Q: The target is an RNA polymerase sigma-70 region 2 domain-containing protein from Chryseobacterium, possibly a single domain of it.

Target sequence: MTKDVLQKYTDYELCSLIQQKNKSGFDLLYDQYCCLLYGLALKSVRSPEAAVEIVTITFENAWKTIHLYNHRKMKLSVWLVIVFINSTKKYLSSKNIAYTYNPKNFPSFIFDVVQDKAS

Starting nanobody, numbered sequentially: EVQLVESGGGLVQAGGSLRLSCVASGITISSHIMAWYRQPPGNERDWVATIFDGLTFYADSVKGRFTVSRDNAKNTLYLQMNSLEPEDTATYYCWDYDKRIWGQGTLVTVSS

Computed backbone of the complex, before any changes:
């Protein structure tokens, strides 16, 4: 049986694999960061279903825009959080879900979804 | 036409404070990923801080002492530097990640 030991890759190594359209690089990116992004999403939207959708959209957007990422100008984790923020805003807006944006709360809940039925 | 212009640098004693400004012209930076870098004499540019839509990130060496902020109405990026140390001596540059442009830099000298 294989020993599945997650090896951390440098930002450059991951970026290079993904930019070469190597699907293993995307899987590694997902494995390294999916729990972080899911935690951020769930704390913000408090719906596992919405959180999963937001994480999915975030990684789709990361895949599409990684060619714009410069590992010498920004840490990959920082860039992914920015992609997450933009993806979450677009998701909530497209669903007509009202929210408060609280960037000072990072890494806790960044978005607070407002419901008409407060009770 | 499109440019970033830093200002606010100068000579300050250790323990002192300075506030740097980066004014953007020809572009609107309110939705951009903006950053501060610094280049100590004889060294490469080092990342200092990044700001995006109120979300801020800092290098470990400046965390707790420096604060990056932005005034969208003035199209201006700021860096508040407190508790300055001689090791903070550098030319400070602002960087627009979206447009991939640098400012010209402003020199900060911290004397002991």
């Amino acid at each position: 049986m294989t020993k599945d030991v997650l090896q951390k890759y440098t930002d450059y190594e991951l970026c290079s694999l993904i930019q070469q359209k190597n699907k293993s690089g995307f899987d590694l990116l997902y494995d390294q960061y999916c729990c972080l992004l899911y935690g951020l999403a769930l704390k913000s939207v408090r719906s596992p279903e919405a959180a999963v959708e937001i994480v999915t959209i975030t990684f789709e957007n990361a895949w599409k825009t990684i060619h714009l990422y410069n590992h010498r100008k920004m840490k990959l984790s920082v860039w992914l959080v920015i992609v997450f923020i933009n993806s979450t805003k677009k998701y909530l807006s497209s669903k007509n879900i009202a929210y408060t944006y609280n960037p000072k709360n990072f890494p806790s809940f960044i978005f607070d979804v407002v419901q008409d039925k407060a009770s | 036409e499109v440019q970033l212009v830093e200002s606010g640098g100068g000579l300050v004693q250790a323990g002192g404070s300075l506030r740097l400004s980066c004014v953007a012209s020809g572009i609107t930076i309110s939705s951009h990923i903006m950053a501060w870098y610094r280049q100590p004499p004889g060294n490469e540019r080092d990342w200092v801080a990044t700001i995006f839509d109120g979300l801020t990130f800092y290098a470990d060496s400046v965390k707790g002492r420096f604060t990056v902020s932005r005034d969208n109405a003035k199209n201006t990026l700021y860096l508040q530097m407190n508790s300055l140390e001689p090791e903070d001596t550098a030319t400070y540059y602002c960087w627009d990640y979206d447009k991939r442009i640098w400012g010209q830099g402003t020199l900060v000298t911290v004397s002991s």

A: All structures and binding outcomes here are computed predictions, not laboratory measurements.

Q: The first trial is Y97R. The binder's Tyr97, in CDR3, hydrogen-bonds to the backbone of target Leu68 and Asn70 and packs against Tyr69, Asn70, Lys73 and Met74. Does the substitution reduce affinity?

A: Yes, predicted affinity decreases, and no reliable pose emerges. Arginine may suffer from bringing positive charge near target Lys73.

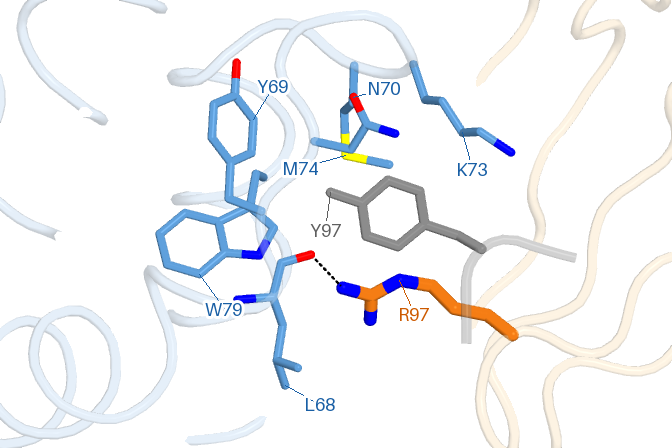
Y97R near target Leu68, Asn70 and Lys73, with the old side chain gray, the new one orange and target residues blue. Only one of the repeated predictions is pictured each time, with dashes for its possible hydrogen bonds; some don't hold up in repeat predictions, and the text doesn't count them.

Q: Next come D53S and Y97F. The binder's Asp53, in CDR2, forms a salt bridge with target Lys89, and both packs against Tyr101 and bonds to it through the backbone. Tyr97 bonds to the target's backbone. How does this compare with the parent sequence?

A: It probably underperforms, and its placement is uncertain. Losing the charge or the tyrosine hydroxyl could be responsible.

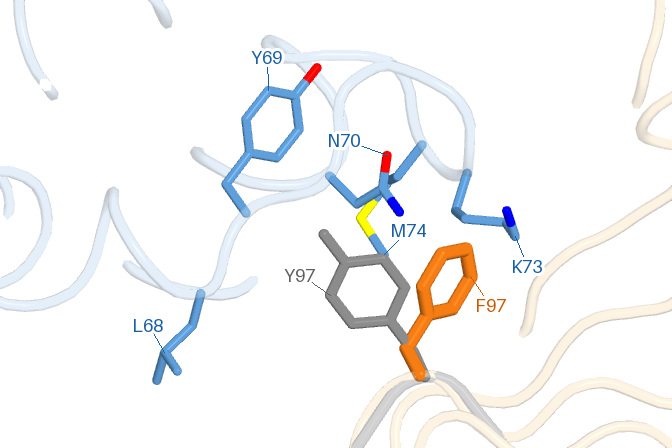
Y97F overlaid on the parent pose, near target Leu68 and Asn70.

Q: Take W95Y with Y97E. In CDR3, Trp95 rests against target Lys73, while Tyr97 keeps its original contacts. Better, worse or the same?

A: Better, by prediction, so both carry forward. Tyr95 adds a hydrogen bond to Lys73, whereas Glu97 only grazes Lys73 and Met74. The new bond or the negative charge may suit that lysine, but neither is tested alone.

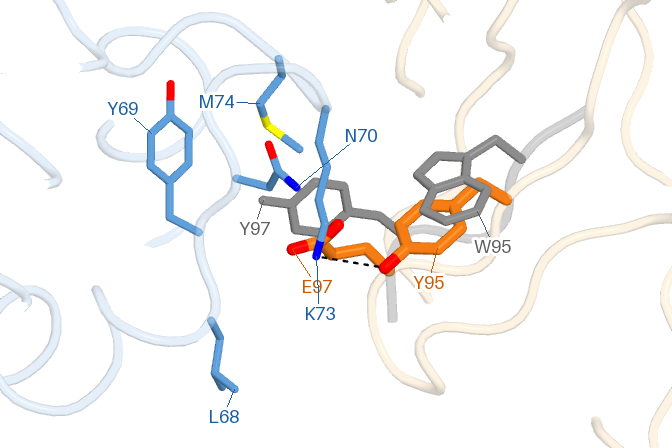
W95Y and Y97E near target Lys73 and Met74.

Q: Now L55V, T56S and E97Y. In CDR2, Leu55 packs against target Ile85, Pro103 and Phe106, and Thr56 has no lasting contact. Glu97 hardly reaches the target. Does affinity fall?

A: No, predicted affinity rises, and all three join the parent sequence. Val55 adds target Ile110, Ser56 brushes Phe106, and Tyr97 recovers its backbone bonds. Elsewhere, binder Ile33 gains Met74 and Asp53 gains a hydrogen bond to Tyr101, while Trp47 leaves Lys73. This trial cannot apportion the credit.

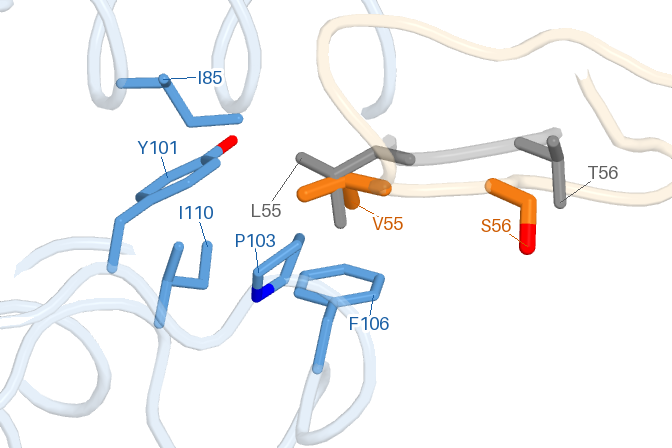
L55V and T56S near target Ile85, Pro103, Phe106 and Ile110.

Q: How does G54S compare with the parent sequence? The binder's Gly54, in CDR2, lightly touches target Pro103 and Lys104.

A: It probably binds far less well, and no dependable pose is found. The loop may need glycine's backbone flexibility or lack room for a side chain.

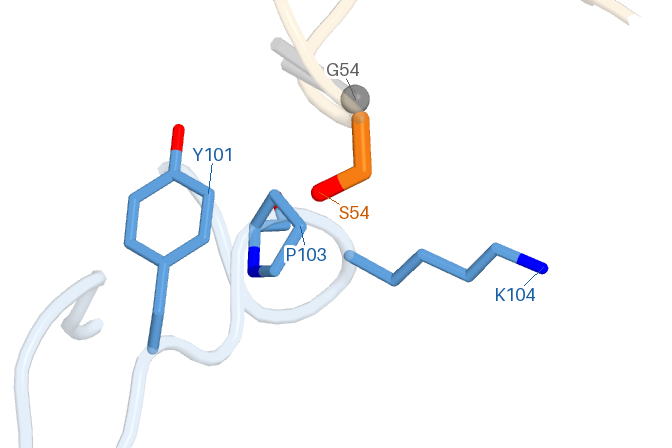
G54S overlaid on the parent pose, near target Pro103 and Lys104.

Q: Consider F57Y, Y97L and R100G. Binder Phe57 packs against target Val78, Val81 and Phe106, Tyr97 bonds to Leu68 and Asn70, and Arg100 grazes Leu68. Better, worse or the same?

A: Much worse in the prediction, with no clear placement. Leucine cannot make Tyr97's side-chain hydrogen bonds, but any of the three could contribute.

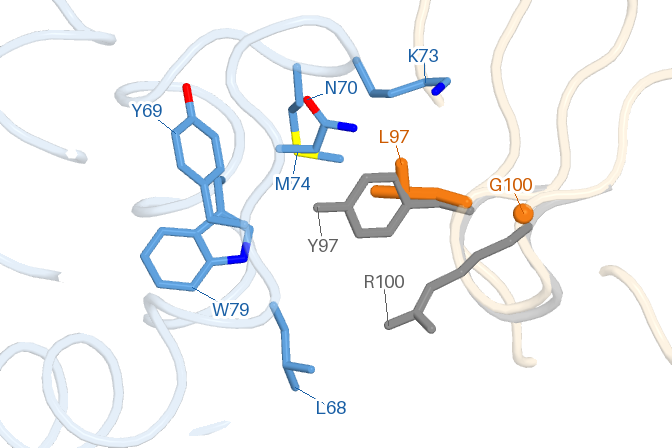
Y97L and R100G overlaid on the parent pose, near target Leu68, Asn70 and Lys73.

Q: Does V55L alone weaken binding? The binder's Val55 contacts target Ile85, Pro103, Phe106 and Ile110.

A: Yes, predicted affinity drops sharply. Leucine keeps the first three but loses Ile110. The shorter, branched valine apparently fits this hydrophobic patch better, suggesting that it contributed to the earlier gain.

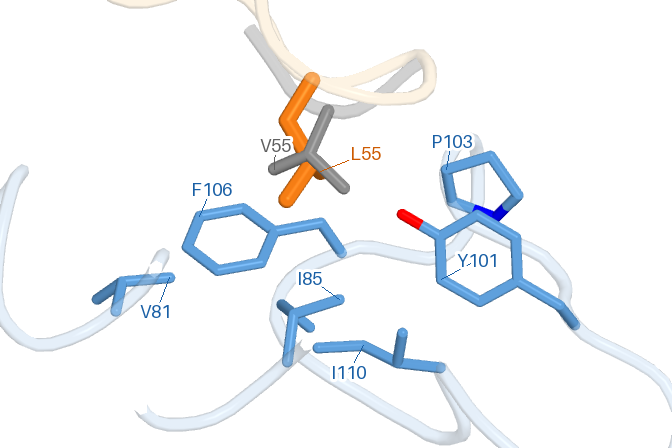
V55L near target Ile85, Pro103, Phe106 and Ile110.

Q: The binder's Phe52, in CDR2, lies against target Ile82, Ile85 and Asn86. How does F52Y compare?

A: It probably outperforms the parent sequence, and it is kept. The ring retains that packing and the hydroxyl bonds to Asn86, which likely suits a site where nonpolar surface meets a polar amide.

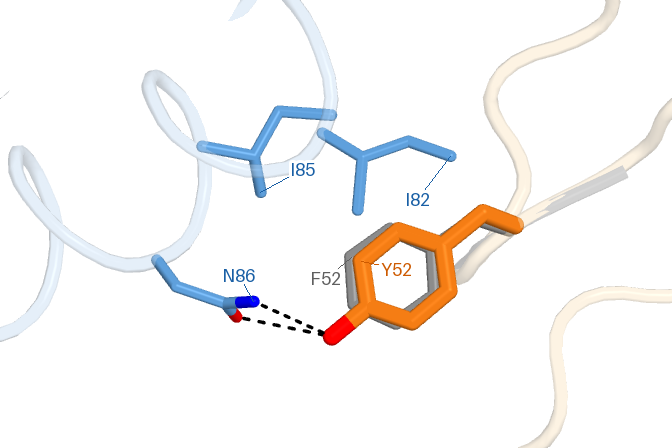
F52Y near target Ile82, Ile85 and Asn86.

Q: Is D53R better, worse or the same? Binder Asp53 pairs with target Lys89 and hydrogen-bonds to Tyr101.

A: Far worse, as modelled, with no trustworthy pose. Reversing the charge presumably turns attraction to Lys89 into repulsion.

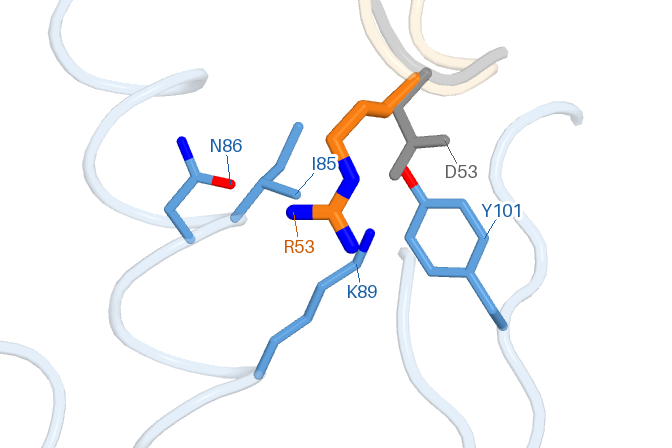
D53R overlaid on the parent pose, near target Lys89 and Tyr101.

Q: Binder Tyr52 covers target Ile82 and Ile85 and bonds to Asn86. Does Y52N lower affinity?

A: Yes, predicted affinity falls steeply. Asn52 touches only Ile82. Binder Val55 also loses Ile110, and Tyr97 loses both backbone bonds, suggesting that the ring helps seat the whole nanobody.

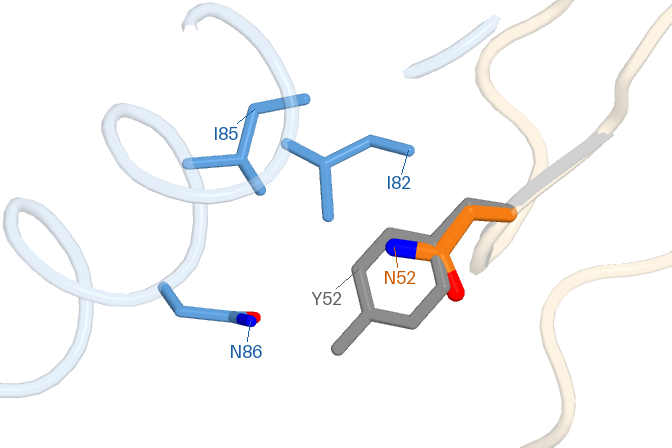
Y52N near target Ile82, Ile85 and Asn86.

Q: How do I33Y and Y52Q compare with the parent sequence? Ile33, in CDR1, packs against target Met74 and Ile82, beside Tyr52 on Ile82, Ile85 and Asn86.

A: The pair probably underperforms badly, and its pose is unresolved. Tyrosine may crowd position 33, or glutamine may poorly replace the ring.

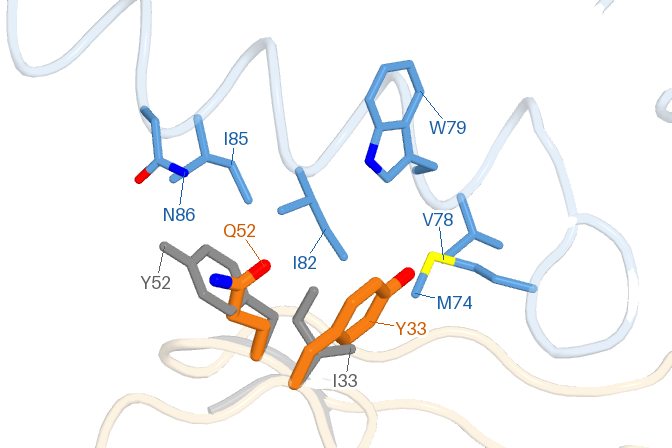
I33Y and Y52Q overlaid on the parent pose, near target Met74, Ile82 and Asn86.

Q: V55L returns, now with Tyr52 present. Binder Val55 still touches target Ile85, Pro103, Phe106 and Ile110. Better, worse or the same?

A: Again the prediction is much worse. Leucine misses Ile110, and binder Tyr97 stops packing against Asn70. The preference for valine seems to hold with either ring at 52.

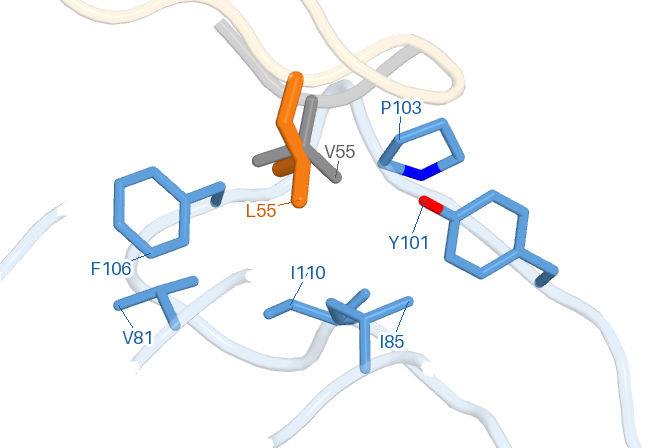
V55L near target Ile85, Pro103, Phe106 and Ile110.

Q: Does F57Y alone reduce affinity? Binder Phe57, in CDR2, now sits against target Val78, Val81, Ile82 and Phe106.

A: Yes, predicted affinity decreases greatly, with no convincing pose. Unlike at 52, the added hydroxyl may face nonpolar surroundings without a hydrogen-bond partner.

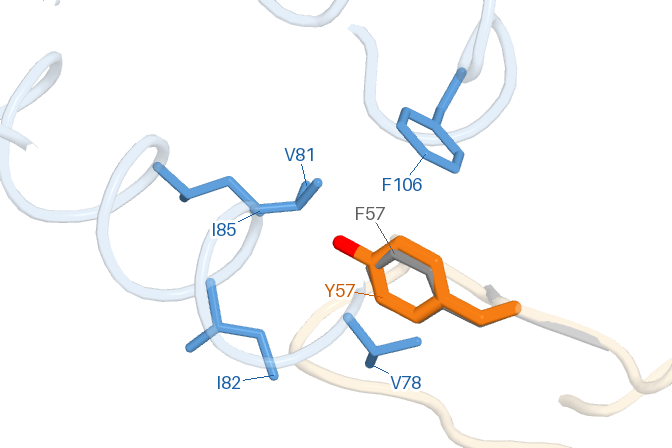
F57Y overlaid on the parent pose, near target Val78, Val81, Ile82 and Phe106.

Q: How does F57W compare, replacing the same ring on those four target residues?

A: It probably matches the parent sequence, so Phe57 stays. Tryptophan touches the same four, suggesting that a larger, mostly nonpolar ring fits but adds little.

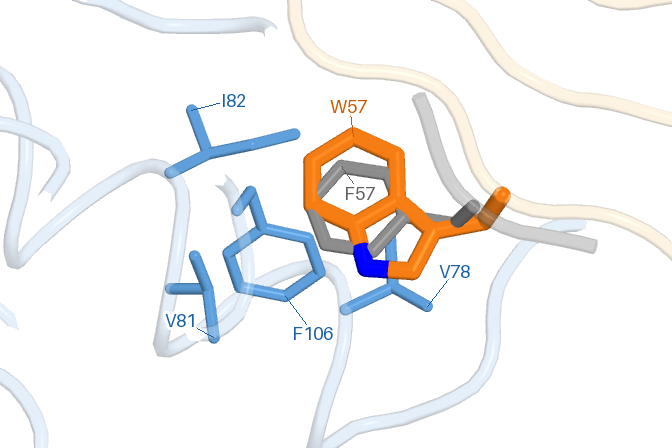
F57W near target Val78, Val81, Ile82 and Phe106.

Q: Take Y52I, V55L and F57V. These binder positions together cover the target's hydrophobic surface, including Val78, Ile82, Ile85 and Phe106. Better, worse or the same?

A: Much worse by prediction, without a credible pose. V55L is already unfavorable alone, so the cost of removing the two rings is unclear.

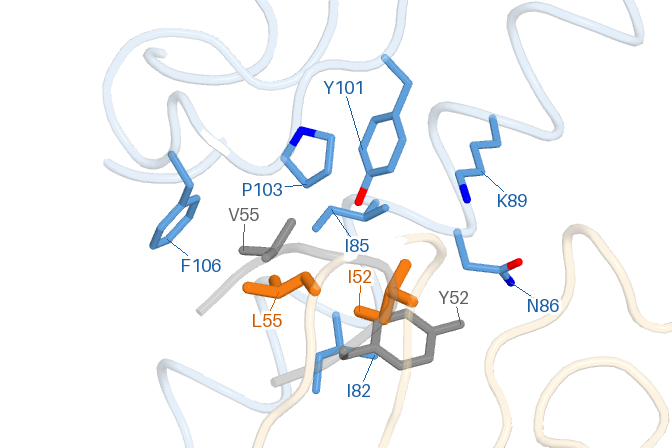
Y52I and V55L near target Ile82, Ile85, Asn86 and Phe106.

Q: Does D53F weaken binding? Binder Asp53 still engages target Lys89 and Tyr101.

A: Yes, predicted affinity drops heavily, and the placement is unreliable. Phenylalanine cannot form the salt bridge, and its bulk may add to the cost.

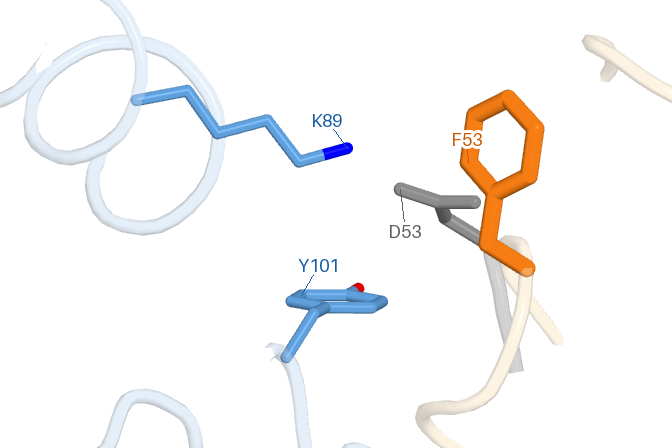
D53F overlaid on the parent pose, near target Lys89 and Tyr101.

Q: Binder Arg100, in CDR3, now makes no consistent target contact. How does R100D compare?

A: It probably outperforms the parent sequence, and it carries forward. Asp100 forms a salt bridge with target Lys73, plausibly replacing an unfavorable nearby charge with an attractive one.

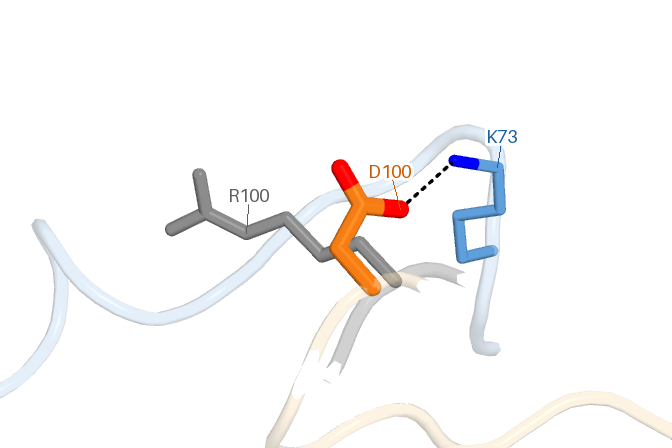
R100D beside target Lys73.

Q: Is D53Y with F57Y better, worse or the same? Binder Asp53 holds target Lys89 and Tyr101, while Phe57 packs against Val78, Val81 and Phe106.

A: Far worse, as computed, with no settled pose. F57Y is unfavorable alone, and losing the salt bridge probably hurts too.

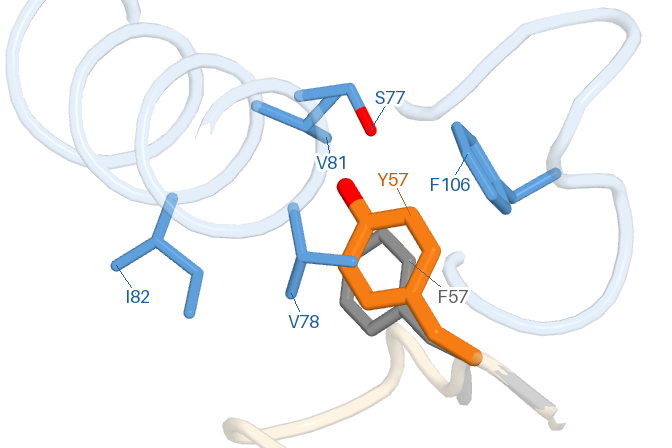
F57Y overlaid on the parent pose, near target Val78, Val81 and Phe106.

Q: Which design is best overall?

A: The one carrying F52Y, L55V, T56S, W95Y and R100D. It is predicted to bind far better than the start, with a confidently modelled interface.

Final sequence: EVQLVESGGGLVQAGGSLRLSCVASGITISSHIMAWYRQPPGNERDWVATIYDGVSFYADSVKGRFTVSRDNAKNTLYLQMNSLEPEDTATYYCYDYDKDIWGQGTLVTVSS

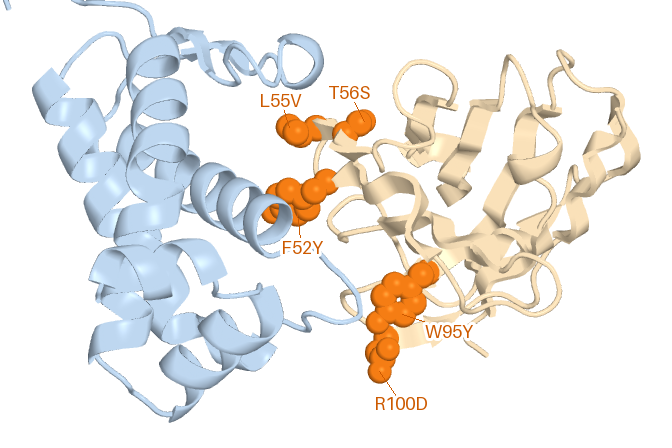
The final complex, with the target pale blue, the binder pale orange and side chains that differ from the start as orange spheres.

Q: What does this target want from a binder?

A: The predictions favor a closely fitted CDR2: Tyr52 covering target Ile82 and Ile85 while bonding to Asn86, Asp53 pairing with Lys89, glycine at 54, valine at 55 reaching Ile110, and phenylalanine or tryptophan at 57 against Val78, Val81 and Phe106. Binder Ile33 adds packing on Met74 and Ile82.

They also favor surrounding target Lys73 with the binder's aromatic Tyr37, Tyr95 and Trp102 and its acidic Asp100, while Tyr97 bonds to the backbone of target Leu68 and Asn70.

They disfavor arginine at binder positions 53, 97 and 100, near the target's lysines, along with phenylalanine at 53, asparagine at 52, serine at 54, leucine at 55 and tyrosine at 57.